# Mutations in a nanobody directed at a Microbacterium HIRAN domain protein

The target was a HIRAN domain-containing protein from Microbacterium, possibly represented by a single domain.

Target sequence: MPIWWERVRHLLSMSALDHSALPDLRELASTRVRVKGTQYRVHDPERGLAGDRLYVLRREPGNRRDPSAIAVYAEGRSIGYVSTVRAERMAPLLDQLGGAALVNGVGADADSIRLWVDLPEEDALRGFVRSYEPV

Starting nanobody sequence: EVQLVESGGGLVQAGGSLRLSCAASGSISNVNLMRWYRQAPGKQRELVASISIIDYIKYVDSVKGRFTISRDNAENTLYLQMNSLKPEDTAVYYCWDLRPGSRYQTYWGQGTQVTVSS

Modelled complex:
Amino acid sequence: MPIWWERVRHLLSMSALDHSALPDLRELASTRVRVKGTQYRVHDPERGLAGDRLYVLRREPGNRRDPSAIAVYAEGRSIGYVSTVRAERMAPLLDQLGGAALVNGVGADADSIRLWVDLPEEDALRGFVRSYEPV
Amino acid sequence: EVQLVESGGGLVQAGGSLRLSCAASGSISNVNLMRWYRQAPGKQRELVASISIIDYIKYVDSVKGRFTISRDNAENTLYLQMNSLKPEDTAVYYCWDLRPGSRYQTYWGQGTQVTVSS
């Protein structure tokens, strides 16, 4: 029984995650911040796209360098990370939502390789999480 | 309307095992988050275990290593395998899920009694 096929199926399932099943944070009060680590993804198609984009925040609790890590995904591909400082505060809240959520992103313009993400304000995110708590 | 129906509860001696099931009336493949809660008489309802659509799993410390949450998307069923049961685990166990929608919807099962005798 090929164990590598089970790993491939798992990876494909994660990459094909149904966005309609994710919490949608795009309407929450937010702060636009730079996506970190984008210098290692200079050829990503997102760098040629402008305007509002649909990004996914995805927890990486197995990240050995940063157990609070939050990856930013576009079109099923990792395009970078939330800063360590912000991720430390957001990770517990995102975990309570199941570890992934929809956010608004902003693609690059013609003169920049920078990518941006609208991160929900901490208080707004706490309020959103409380709306899921059982009575 | 989504319905969640728990089963598998009962009376068991301390040290024993039970497997709880939560059968959903529809597909669970797109359910964002599923959880087991429990409530003992006179106490607040508490989280026991959760599993997310990305298979992120968490347990309350008091059950870690003894309980295992899992789900079977083909059978639309959530499970809780409970091993090494203690009298302190005596409670009504509830299934809960969080489903997609414009304002994510939550559903509760009616509960199944678990009683662990000394």

The site included target residues Leu17 to Asp24, a patch around Pro61, the helix end and loop from Asp95 to Gly99, and Tyr132 to Pro134 near the C-terminus. All structures and changes in binding were computed, not measured. Each mutant was built on and compared with the running best, initially the starting nanobody.

## 1. L33N

Binder Leu33 in CDR1 only grazed target Gln96, Leu97 and Gly98. The mutation was predicted to be harmful and was dropped. The mutant could not be placed reliably, but a polar amide may have suited this spot less than an aliphatic side chain.

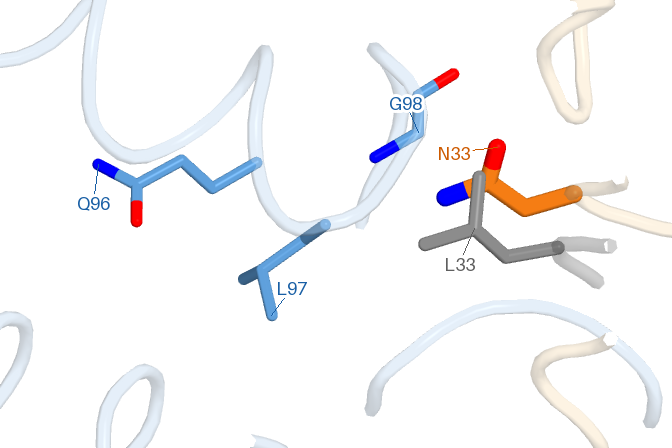
L33N beside target Gln96, Leu97 and Gly98, with the old side chain gray, the new one orange and target residues blue. In every panel, a dashed line is a polar contact in that particular model; some don't hold up in repeat predictions, and the text doesn't count them.

## 2. K58L

Binder Lys58 in CDR2 had no consistent partner on the target. Leucine was predicted to strengthen binding greatly, and this mutant became the running best. Leu58 lay against target Trp5 and Asp95, and the nanobody shifted, bringing its Leu33 onto target Tyr132 and its Tyr104 away from target Leu22 and Pro23. Leucine probably supplied nonpolar packing that the flexible, charged lysine had not.

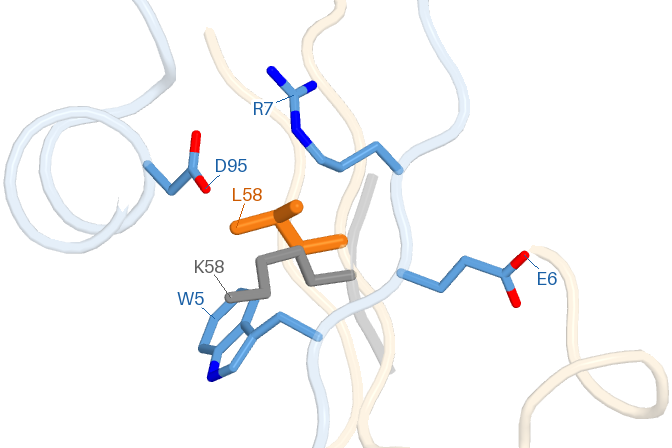
K58L with target Trp5, Glu6, Arg7 and Asp95.

## 3. Y56L+P100A

Binder Tyr56 in CDR2 touched target Arg7, Arg59, Pro61, Gly98 and Gly99 and hydrogen-bonded to Asp95, while Pro100 in CDR3 rested on target Ala21. The pair was predicted to be helpful and was carried forward. Leu56 retained target Pro61, Asp95 and Gly98, whereas the new alanine made only glancing contact. Binder Asn32 moved its hydrogen bond from the backbone of target Ala21 to that of Leu97, and binder Leu33 settled against target Leu97 and Gly98. Smaller side chains may have allowed closer seating, although neither mutation was tested alone.

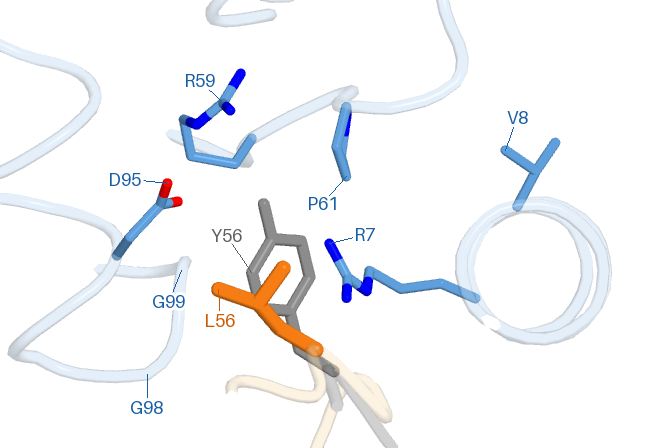
Y56L with target Arg7, Arg59, Pro61, Asp95, Gly98 and Gly99.

## 4. I57V

Binder Ile57 in CDR2 brushed target Arg7. Shortening it was predicted to be harmless but no improvement, so the running best stood. Val57 made no lasting contact, suggesting that this side chain contributed little to the interface.

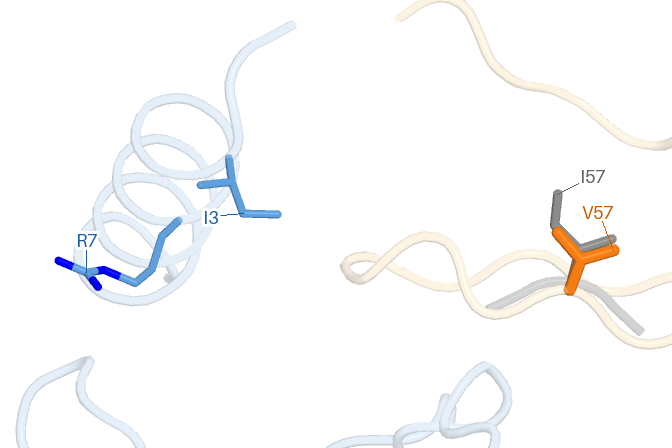
I57V near target Ile3 and Arg7.

## 5. L58N+W96R

Binder Leu58 lay against target Asp95, and Trp96 in CDR3 against target Pro134. The result was a predicted loss, and both mutations were discarded. Neither new residue held a contact. In the shifted pose, framework Tyr37 and Trp108 also left target Pro134, although binder Arg35 gained a salt bridge to target Glu133 and binder Asn32 a hydrogen bond to target Tyr132. Lost nonpolar packing probably outweighed these polar gains, but the cost could not be assigned to either mutation.

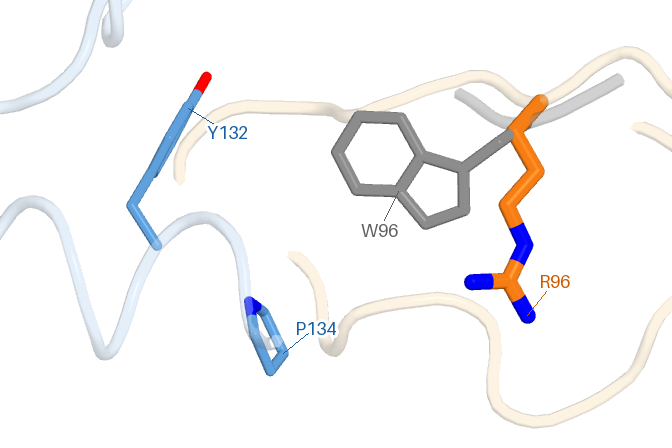
W96R with target Tyr132 and Pro134.

## 6. D55Q

Binder Asp55 in CDR2 made marginal contact with target Arg7. Glutamine was predicted to be tolerated, without displacing the running best. It found no regular partner, so the negative charge here was apparently dispensable.

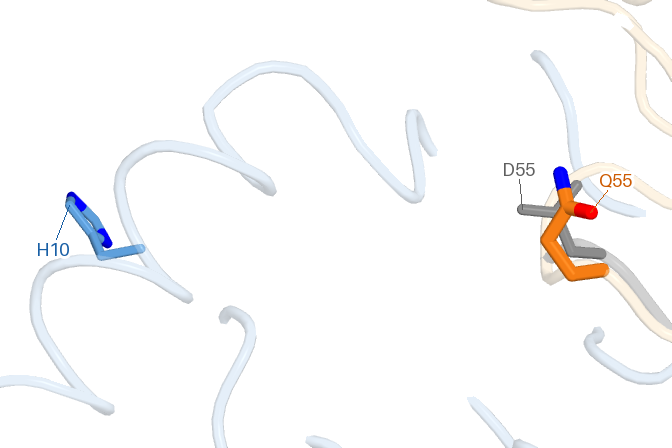
D55Q near target His10.

## 7. L56R

Binder Leu56 sat against target Pro61, Asp95 and Gly98. Arginine was predicted to be severely damaging, and leucine stayed. No dependable pose emerged. A long, positive side chain may have been unwelcome near target Arg7 and Arg59, despite the neighboring Asp95.

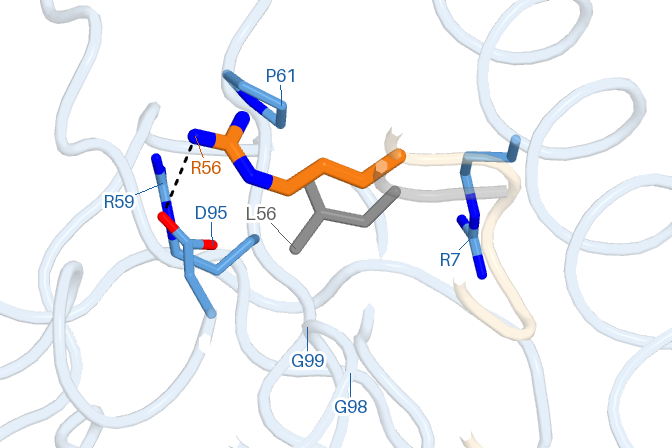
L56R with target Arg7, Arg59, Pro61 and Asp95.

## 8. N32I

Binder Asn32 in CDR1 hydrogen-bonded to the backbone of target Leu97. Isoleucine was predicted to weaken binding and was not kept. It touched target Pro23 instead, and binder Leu33 lost target Leu97, Gly98 and Tyr132, although binder Arg35 paired with target Glu133. The small amide probably helped seat CDR1 in a way that a nonpolar side chain could not.

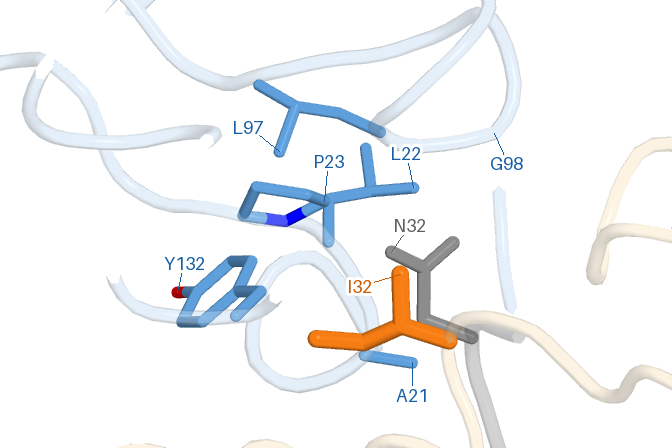
N32I with target Pro23, Leu97, Gly98 and Tyr132.

## 9. N32Y+G101V

Binder Asn32 bonded to the target's Leu97 backbone, while Gly101 in CDR3 skimmed target Ser20, Ala21 and Leu22. Together the mutations were predicted to be harmful and were set aside. Tyr32 hydrogen-bonded to the backbones of target Leu97 and Ala100, and Val101 met target Ala21 to Pro23 and Tyr132. However, the pose moved and binder Leu33 again lost its packing. The added bulk may have created contacts at the expense of better ones.

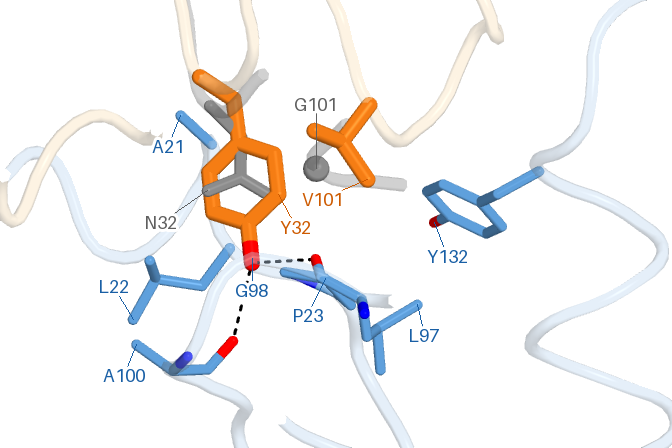
N32Y+G101V with target Ala21, Leu22, Pro23, Leu97, Ala100 and Tyr132.

## 10. L98I

Binder Leu98 in CDR3 leaned on target Tyr132. Its isomer was predicted to be advantageous and entered the running best. Ile98 kept the same partner, but the pose adjusted, adding a hydrogen bond from binder Asn32 to target Tyr132 and a salt bridge from binder Arg35 to target Glu133. Branching closer to the backbone may have favored a position that allowed these bonds while preserving the surrounding packing.

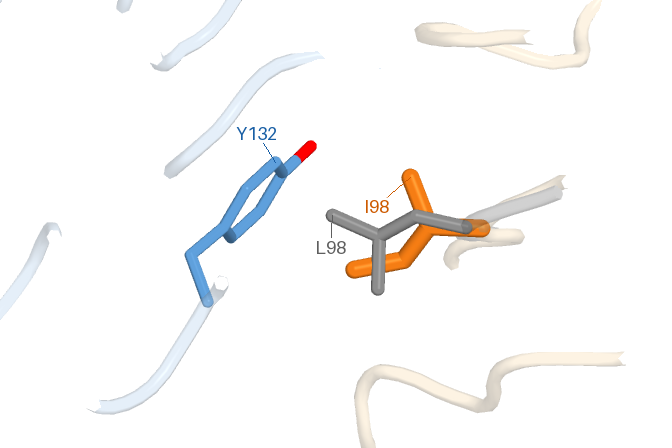
L98I beside target Tyr132.

## 11. L33S+I98L

Binder Leu33 contacted target Leu97, Gly98 and Tyr132, the last shared with binder Ile98. This mutant gave a large predicted loss and was rejected. Ser33 scarcely reached target Gly98. Leu98 stayed on target Tyr132, but the pose changed and binder Asn32 lost its bond to that tyrosine. Removing hydrophobic bulk at position 33 probably compounded the reversal of the preceding gain.

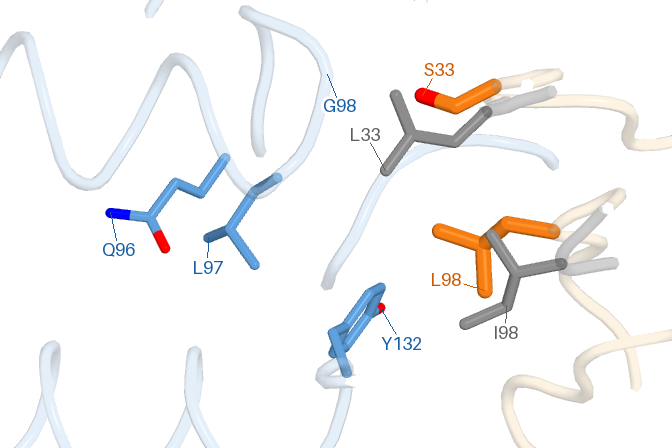
L33S+I98L with target Gln96, Leu97, Gly98 and Tyr132.

## 12. L33V

Binder Leu33 spanned target Leu97, Gly98 and Tyr132. Valine was predicted to leave binding about the same, and leucine was retained. Val33 touched only Tyr132. Binder Arg35 and Trp96 switched to that tyrosine from target Glu133 and Pro134, while binder Tyr104 left it. A smaller aliphatic residue seemed sufficient, perhaps because these exchanges balanced out.

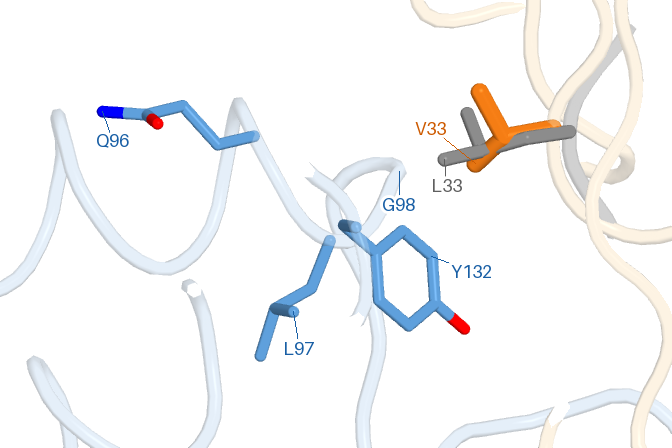
L33V with target Gln96, Leu97, Gly98 and Tyr132.

## 13. N32I+I54E

Binder Asn32 hydrogen-bonded to target Leu97 and Tyr132, and Ile54 in CDR2 nestled among target Leu17, Arg58, Gly99 and Ala100. The combination was predicted to weaken binding sharply and was discarded. It yielded no trustworthy pose. N32I alone had cost less on an earlier running best, suggesting an added penalty for burying glutamate, even near target Arg58.

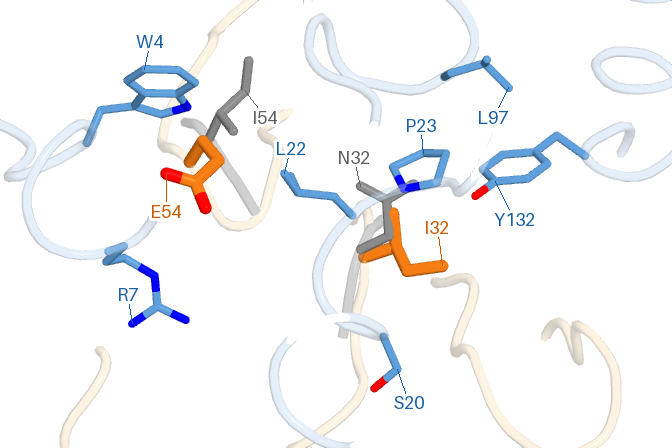
N32I+I54E with target Trp4, Arg7, Pro23, Leu97 and Tyr132.

## 14. L33F

Binder Leu33 rested on target Leu97, Gly98 and Tyr132. Phenylalanine was predicted to be highly damaging and was not adopted. The ring contacted target Gln96, Leu97 and Gly98 but missed Tyr132, and binder Leu58 came off target Asp95. Hydrophobicity alone appeared insufficient, with the ring probably too large for the space.

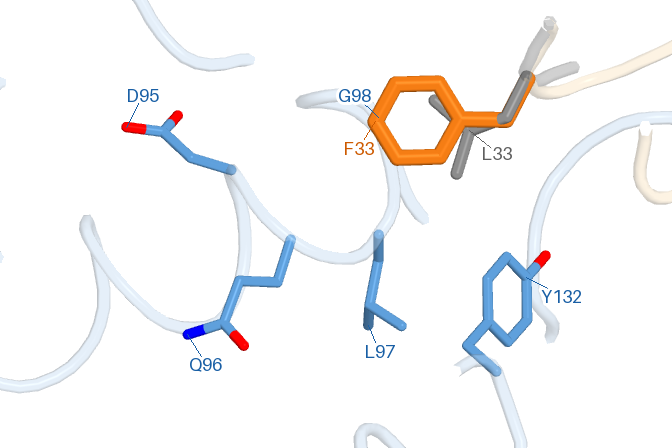
L33F with target Asp95 to Gly98 and Tyr132.

## 15. S52L

Binder Ser52 in CDR2 sat against target Gly98 and hydrogen-bonded to its backbone. A large predicted loss followed, so serine remained. The mutant's pose was uncertain, but leucine lacked the hydroxyl and probably could not fit so close to the target backbone.

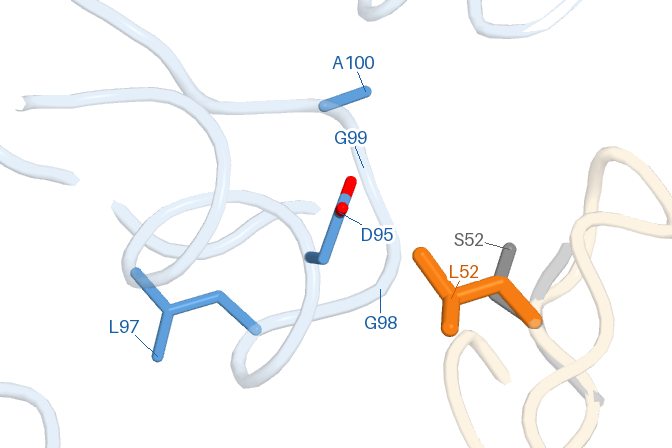
S52L laid onto the earlier design's pose, with target Asp95 and Leu97 to Ala100.

## 16. I98L+Q105S

In CDR3, binder Ile98 touched target Tyr132, whereas Gln105 had no persistent contact. The pair was predicted to be harmful, leaving the running best unchanged. Leu98 still met Tyr132 and Ser105 remained unengaged, but binder Asn32 again lost its bond to the target tyrosine. Together with mutant 10, this pointed to the reversion as the likelier cause.

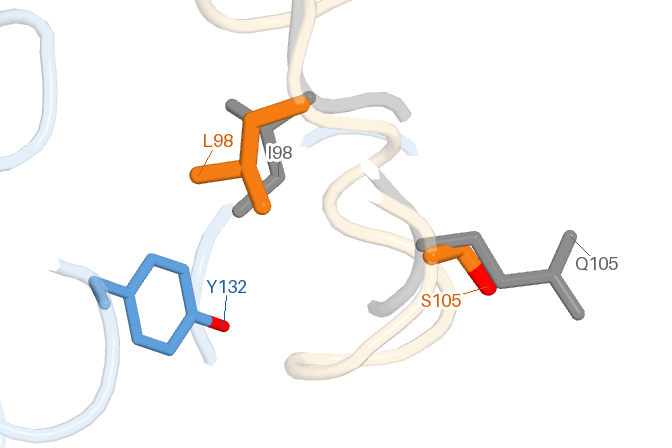
I98L+Q105S with target Tyr132.

## The best design and what the target favored

The overall best was mutant 10, carrying Y56L+K58L+L98I+P100A. It was predicted to bind far better than the starting nanobody, with a confidently modelled interface.

Final sequence: EVQLVESGGGLVQAGGSLRLSCAASGSISNVNLMRWYRQAPGKQRELVASISIIDLILYVDSVKGRFTISRDNAENTLYLQMNSLKPEDTAVYYCWDIRAGSRYQTYWGQGTQVTVSS

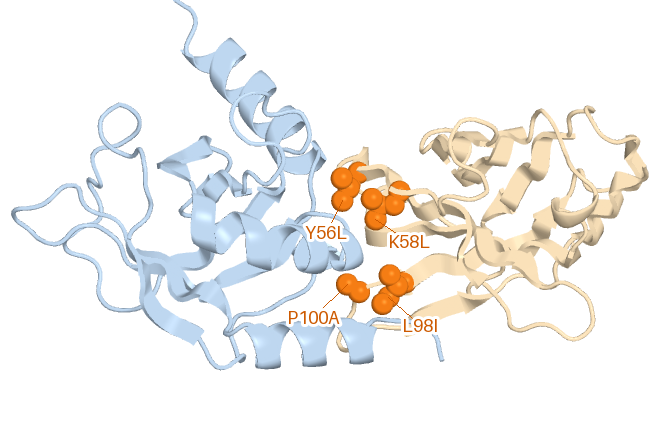
The final complex, with the target pale blue, the binder pale orange and side chains that differ from the start as orange spheres.

The predictions favored medium-sized aliphatic side chains around target Asp95 to Ala100 and Tyr132: leucine or valine at binder position 33, isoleucine at 54 and 98, and leucine at 56 and 58. Binder Leu56 and Ala100 were shown to help only as a pair. Small polar residues were preferred against the target backbone, with binder Asn32 bonding to Leu97 and Ser52 to Gly98. Binder Arg35 bridged target Gln96 and Glu133, and the binder's aromatic Tyr37, Trp96 and Trp108 covered target Pro134.

Binder positions 55 and 57 accepted conservative changes. The predictions disfavored polar or aromatic residues at 33, bulky replacements at 32 and 52, and arginine at 56, as well as the double mutants that put charged or polar residues at 54, 58 and 96. New contacts brought no predicted benefit when they displaced the packing of binder Leu33.